Designing a minibinder against ribosomal protein uS7c

The surface this binder covers is mostly helical, with aliphatic and aromatic side chains bordered by lysines and acidic residues. It belongs to the small ribosomal subunit protein uS7c of Bryopsidales. Every structure and binding effect described here is predicted by computation, not measured.

Target sequence: MSRSKKKIKKRIINPDLKYKSKLIQMFVQRIMKNGKKQLAYKIFFNSLKEIKNKTEQDPIEILEQALRHTLPSVEIKSRRFAGSVYSIPVEINIERSTSLAIRWIISSSKMRSSKKISDQLASELIDNSNKLGNAVRKKEEISKIASRNTRTIKNI

Starting minibinder, 68 residues: MDRKELRKFLLDNLEKILDALDREDFDAFVKENGLNPEEAKYLKIIGTAILEMMGEFEGEKIEEEEEQ

Predicted complex (target, then binder):
């Protein structure tokens, strides 16, 4: 069963009476999205609260450090040379880097033993802020592969 | 603003920042609040990360949090 996608985007209401049909559309989209969005906000704020309780530090500072340590500078891409396919490192921009880091943090959080996602996320963020998390290990693994492949190319 | 003040600004204005990023109107938010380029860069990076985390929650974990 497919679920509603992010095509429902009603976060700011433009009260223009000339667009009555659009306004009805926006209310329907908001109702469907707001239920899930409000739960996502609750999960995120509960994670921040748990971080504060466990570390007694600014939870945004913990989030900053977790992201800083998890953001990759490169990714591995397949390239064709003389009929063969090789894995080489390429630099990535901040938008791609952020998406990868978040993906790794969320997937790593899901593997933790707690049943509540807010506890799972808080624990992963705290550990990544100290360079001990699973998402940081994934980033470091990619960096090692990239460094090895760079040395190989350079020697040719 | 110093970094501590900027973190507080982020928390105090979190929903506005996330909405501005999601509707791709963040430049207007920066201008309205008199933010310099470094402040804007910080809020964009952290805000985008938060927005993406929230998107992952919408699809997959709602049922577990409803059982509290």
């Amino acid at each position: 069963m497919s679920r509603s996608k992010k095509k429902i985007k009603k976060r700011i209401i433009n009260p223009d009476l000339k667009y009555k049909s659009k306004l009805i559309q926006m209310f329907v989209q908001r109702i469907m999205k707001n239920g899930k969005k409000q739960l996502a906000y609750k999960i995120f704020f509960n994670s921040l609260k748990e971080i504060k309780n466990k570390t007694e530090q600014d939870p945004i500072e913990i989030l900053e450090q977790a992201l800083r340590h998890t953001l990759p500078s490169v990714e591995i891409k397949s390239r064709r040379f003389a009929g063969s396919v090789y894995s080489i490192p390429v630099e990535i921009n901040i938008e791609r880097s952020t998406s990868l880091a978040i993906r790794w943090i969320i997937s790593s959080s899901k593997m933790r033993s707690s049943k509540k996602i807010s506890d799972q996320l808080a624990s992963e963020l705290i550990d990544n802020s100290n360079k001990l998390g699973n998402a940081v290990r994934k980033k470091e693994e990619i960096s090692k592969i990239a460094s090895r492949n760079t040395r190989t190319i350079k020697n040719i | 603003m110093d970094r501590k003040e900027l973190r507080k600004f982020l928390l105090d204005n979190l929903e506005k920042i996330l909405d501005a990023l999601d509707r791709e109107d963040f430049d207007a938010f920066v201008k309205e609040n008199g933010l310099n380029p470094e402040e804007a860069k910080y809020l964009k990076i952290i805000g985008t990360a938060i927005l993406e985390m929230m998107g992952e929650f919408e699809g997959e974990k709602i049922e577990e949090e409803e059982e509290q």

All substitutions are in the binder, which meets the target through its first helix, third helix and trailing loop. Each trial modifies the working design, the best so far, and is compared with it.

1. What does L10I/E52Q/E56D do, when L10 touches target I60, E52 target S99 and I102, and E56 target I106? It is predicted to be neutral and is not kept. All those partners remain, with Q52 still hydrogen-bonded to S99, so the charge at 52 seems dispensable.

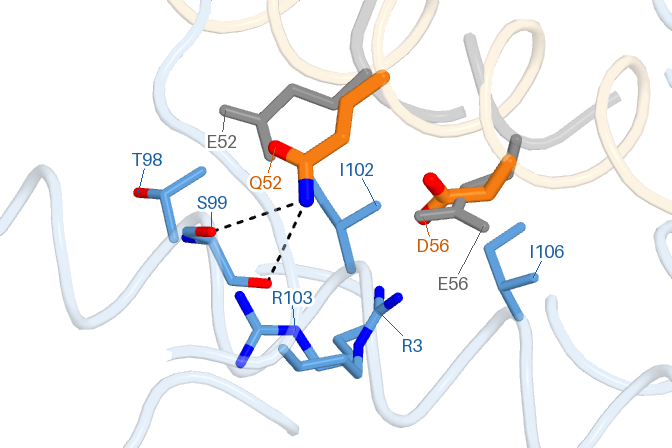
E52Q/E56D near target S99, I102 and I106, with old side chains gray, new ones orange and target residues blue. The close-ups each come from a single predicted structure, whose polar contacts are dashed; the text counts only contacts that most of the models share.

2. M53 lies against target F44, L63, I102 and I106, E56 touches I106, and binder E64 has no steady partner: how does M53I/E56I/E64Y fare? The modelled interaction is essentially unchanged, and the working design stays. I53 loses target L63 and I106, while I56 adds I102 and R103 and Y64 finds I117, so gains may offset losses.

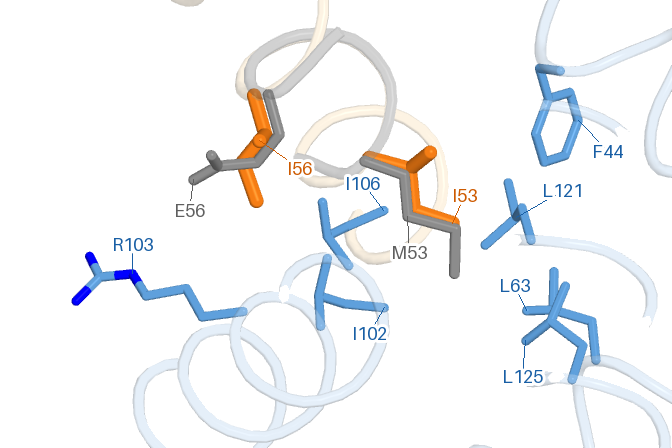
M53I/E56I near target F44, L63, I102 and I106.

3. What about I50V/E52W, with I50 resting on target F44 and L63, and E52 hydrogen-bonded to S99? This too is predicted to be neutral and is set aside. The binder shifts, V50 loses target L63, and W52 lies against S99 and I102. The hydrogen bond appears optional.

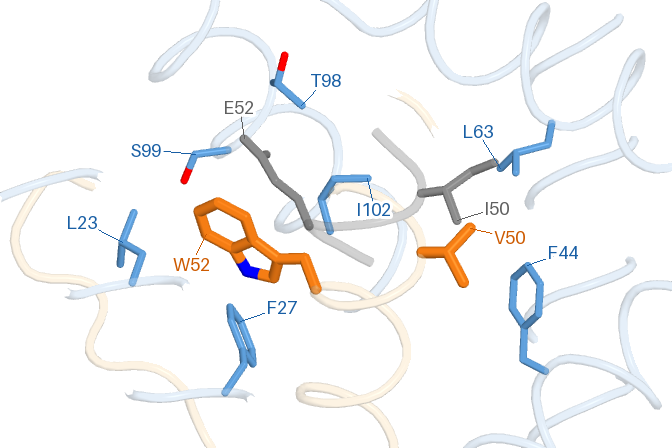
I50V/E52W near target F44, L63, S99 and I102.

4. R3 grazes target E64, while R7 touches I60 and forms salt bridges with E61 and E64: what follows from R3Y/R7Y? The pair is predicted to destabilize the complex, and no reliable pose emerges. Removing two positive charges beside an acidic patch is the likely cause.

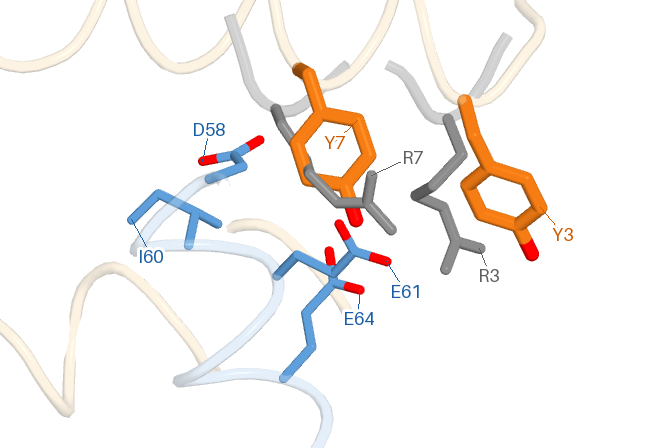
R3Y/R7Y laid onto the earlier pose, near target E61 and E64.

5. How does L18F/M53F/E65D fare, given that L18 touches target Y41, M53 sits by F44 and I102, and E65 hydrogen-bonds to the backbone of I117 and S118? The modelled interaction gets weaker, and the binder's placement becomes uncertain. Rigid rings may crowd the interface, or aspartate may fall short of the backbone.

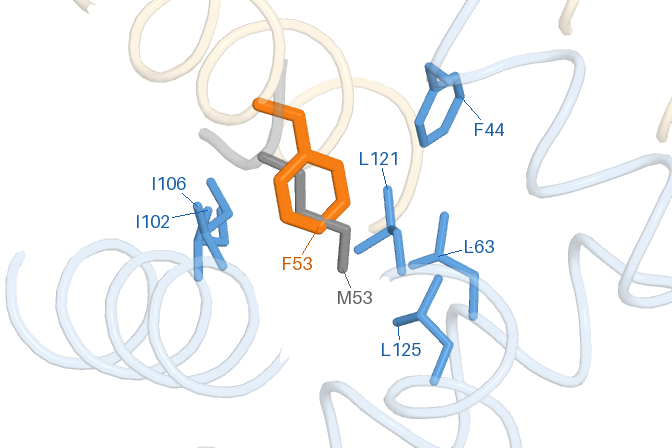
M53F near target F44, L63, I102 and I106.

6. What happens with R3Y/R7L, which replaces the two arginines facing target E64? It is predicted to be deleterious, again without a dependable pose. Neither leucine nor tyrosine can form salt bridges, which points toward charge, although R3Y is present both times and could share the blame.

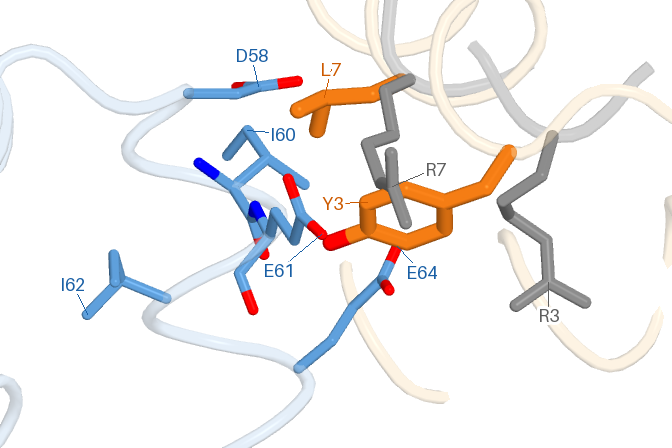
R3Y/R7L laid onto the earlier pose, near target I60, E61 and E64.

7. M54 touches target A40 and Y41, and E60 forms a salt bridge with K110: what comes of M54I/E60L? It is predicted to stabilize the complex and becomes the working design. I54 adds target F44, and L60 leans on K110. Added nonpolar packing plausibly outweighs the lost salt bridges, including binder D19's with target K37.

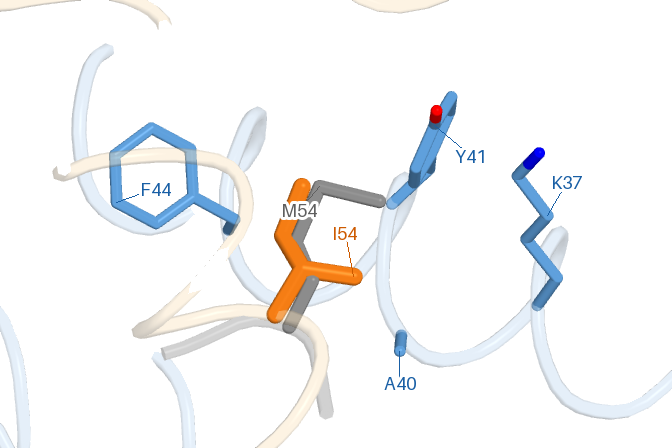
M54I near target A40, Y41 and F44.

8. What does E24G/E58M do, when E24 has no steady partner and E58 now rests against target K37? The modelled interaction gets much stronger, and both substitutions are carried forward. M58 touches target K36 and A40, binder D19 engages target K37 and Y41, and G24 remains without a partner. Methionine may suit the lysine's hydrocarbon stem, though glycine could also help by reshaping its loop.

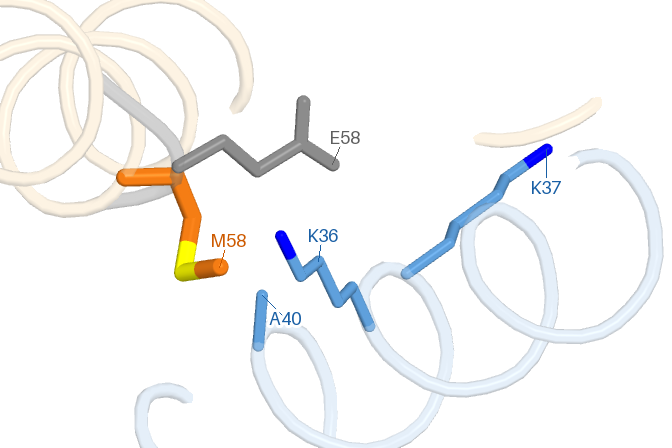
E58M near target K36, K37 and A40.

9. D22 now pairs with target K37, and K61 only brushes K110 and I117: what of D22N/K61T? It is predicted to be neutral and is not adopted. In a shifted pose, N22 touches target V28 and hydrogen-bonds to Y41, while T61 has no steady partner. The new contacts may compensate for the salt bridge.

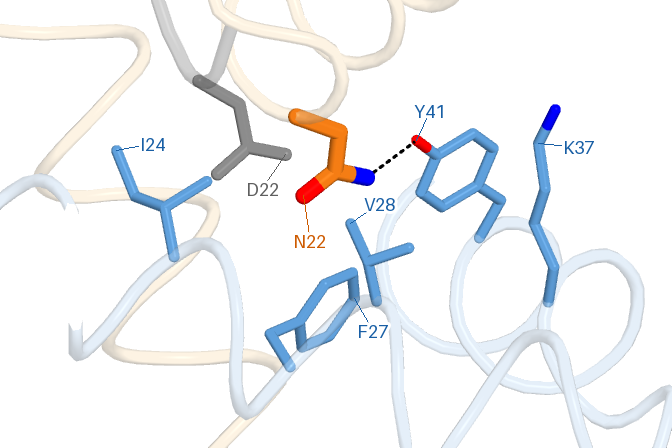
D22N near target V28, K37 and Y41.

10. How does R3K/M53V fare, with R3 skimming target E64 and M53 now touching L63, L67, I102 and I106? It is predicted to destabilize the complex greatly. The binder moves, and V53 reaches only target F44 and I102, while K3 still skims E64. Valine may be too small, even though isoleucine was tolerated alongside other substitutions.

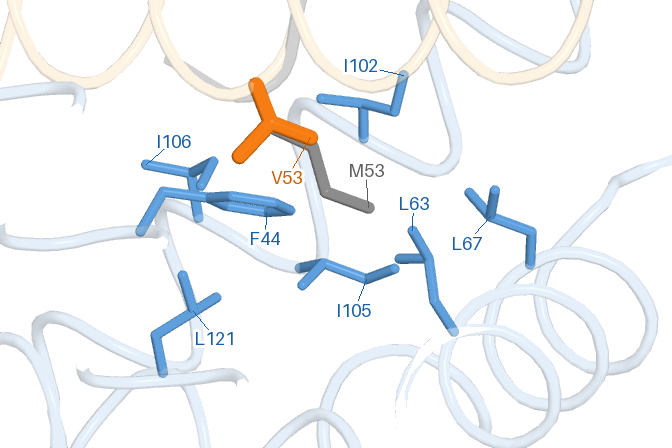
M53V near target F44, L63, L67 and I102.

11. I46 lightly touches target I60, L63 and E64, while E56 contacts I106 and now pairs with R103: what does I46M/E56V bring? The modelled interaction gets weaker. M46 settles against target L63 and E64, and V56 against I102 and I106. The lost R103 salt bridge may matter, but earlier replacements at 56 were tolerated, leaving the cause unclear.

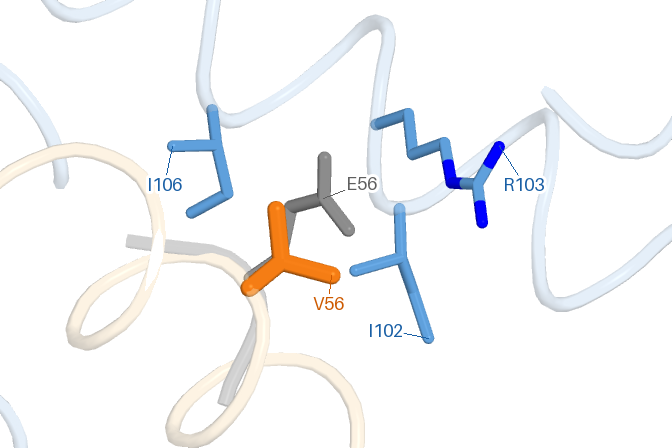
E56V near target I102, R103 and I106.

12. What happens with I50A/E52L/M53K, where I50 covers target F44 and L63, E52 touches I102, and M53 sits between L63 and I106? It is predicted to be strongly deleterious, with no trustworthy pose. Alanine probably leaves a gap, while lysine would bury a charge among nonpolar side chains.

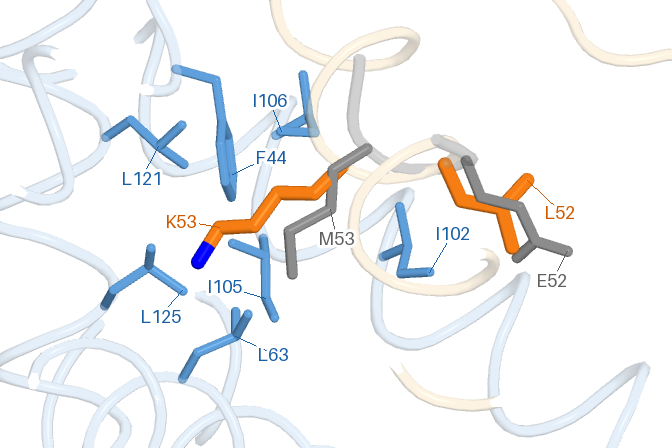
E52L/M53K laid onto the earlier pose, near target F44, L63 and I102.

13. D19 engages target K37 and Y41, E52 touches I102, and L60 touches K110: how does D19Y/E52K/L60H do? It is predicted to destabilize the complex. Y19 has no steady partner, K52 keeps target I102, and H60 touches I106 and K110. Losing D19's polar contacts is one possible cause.

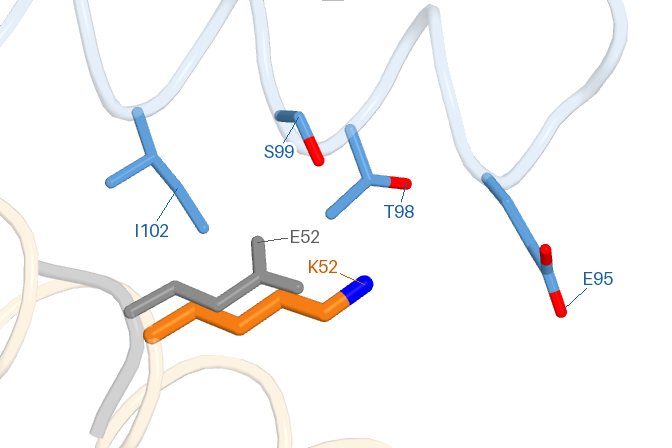
E52K near target E95, S99 and I102.

14. What does E15T/I54V do, when E15 hydrogen-bonds to target Q38 and touches Y41 and F45, and I54 touches Y41 and F44? The modelled interaction gets weaker. T15 retains only target Y41, whereas V54 keeps both partners and adds A40. Threonine's short reach is the likelier explanation.

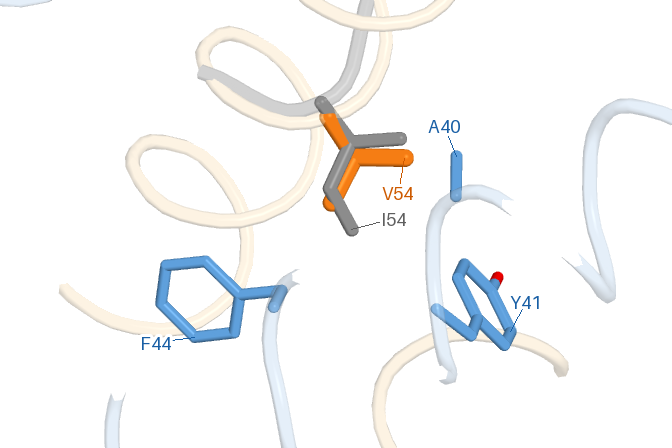
I54V near target A40, Y41 and F44.

15. D19 bonds with target K37 and Y41, and A49 grazes L67 and I102: what follows from D19L/A49S? The pair is predicted to be highly deleterious. The binder shifts, L19 finds no steady partner, and S49 makes only glancing contacts. Leucine cannot replace the polar bonds, and serine's hydroxyl may suit its nonpolar neighbours poorly.

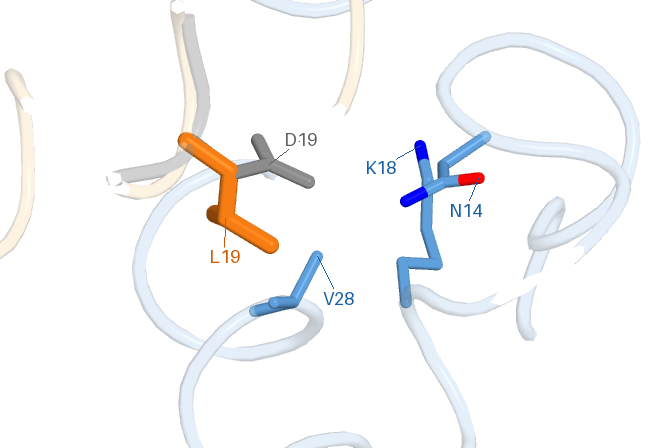
D19L, with the old binder laid onto the new pose, near target N14, K18 and V28.

16. How does L14M/I46M/F57L fare, with L14 on target F45, I46 barely reaching I60, L63 and E64, and F57 on I43 and I106? It is predicted to be beneficial and becomes the working design. M14 adds target F44 and L48, M46 lies against L63, E64 and L67, and L57 adds A40 and F44. Flexible side chains seem to fit better together, though I46M also appeared in a losing trial. Binder D19 loses its polar bonds, so these are apparently not essential.

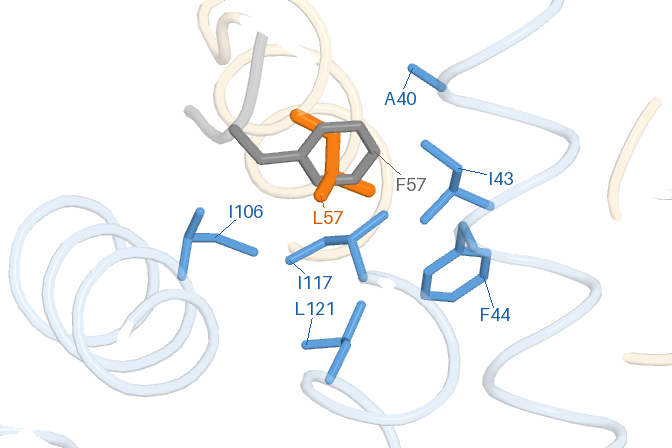
F57L near target A40, I43, F44 and I106.

17. R7 spans target D58, I60, E61 and E64, M14 touches F44, F45 and L48, and E67 brushes K42: what of R7K/M14F/E67D? It is predicted to destabilize the complex. K7 keeps both salt bridges but loses target D58, F14 trades L48 for Y41, and D67 has no steady partner. Shape may matter as well as charge.

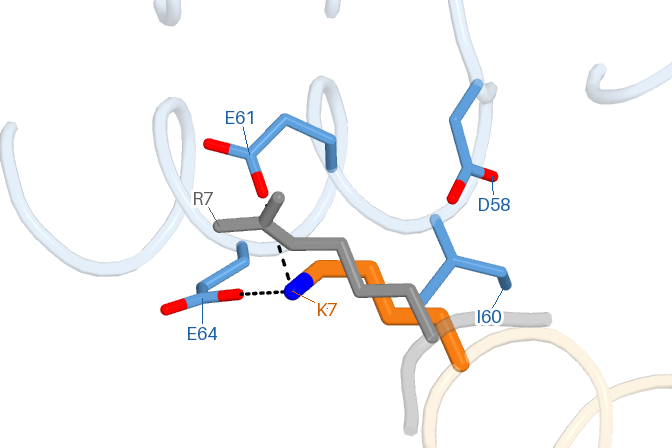
R7K near target D58, I60, E61 and E64.

18. What does L10D/D22E/M53E do, when L10 touches target I60, D22 pairs with K37, and M53 contacts F44, L63 and I102? The modelled interaction gets much weaker, and no convincing pose remains. Two carboxylates facing nonpolar surface would probably be costly to strip of water.

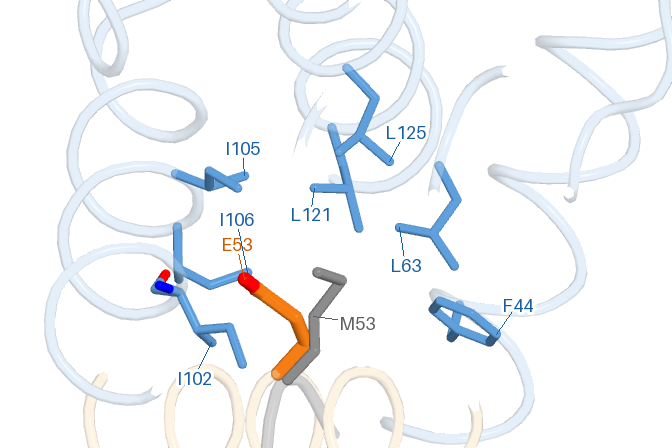
M53E laid onto the earlier pose, near target F44, L63 and I102.

19. L18 rests on target Y41, and L57 on A40, I43, F44 and I106: how does L18K/L57A fare? It is predicted to destabilize the complex severely, leaving the binder's position unresolved. Alanine probably empties a hydrophobic site, while lysine brings charge to another.

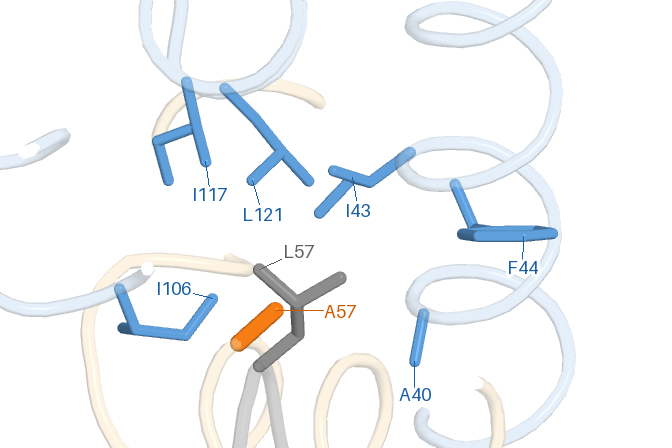
L57A near target A40, I43, F44 and I106.

The best design overall comes from trial 16 and carries L14M/E24G/I46M/M54I/F57L/E58M/E60L. It is predicted to form a much more stable complex than the starting design, with a confidently modelled interface.

Final sequence: MDRKELRKFLLDNMEKILDALDRGDFDAFVKENGLNPEEAKYLKIMGTAILEMIGELMGLKIEEEEEQ

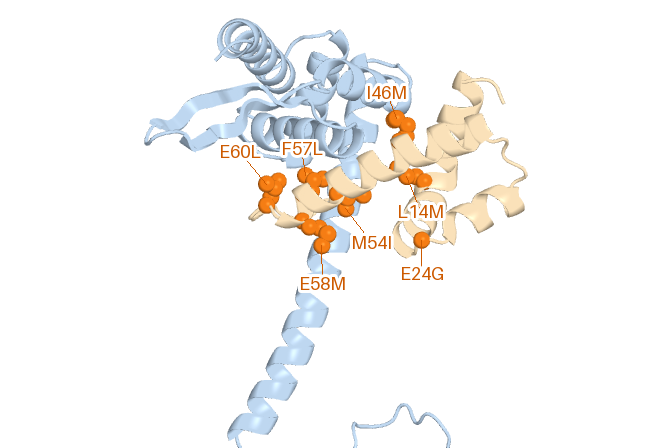
The final complex, with the target pale blue, the binder pale orange and side chains that differ from the start as orange spheres.

What does this target want? The predictions favor medium to long aliphatic side chains around target F44, supplied by binder M14, I50, M53, I54 and L57. Binder M46 extends the packing to target L63 and L67, while L10 and L11 cover target I60, and L18 covers target Y41. Near the target's lysines, nonpolar side chains at binder 58 and 60 are favored. Binder R7 suits the acidic patch at target E61 and E64, and position 52 is comparatively tolerant.

The predictions argue against charge at binder 10, 18 or 53, very small side chains at 53 or 57, nonpolar replacements at 19, and removing the positive charges at 3 and 7. Because substitutions always come in groups, each preference is an inference.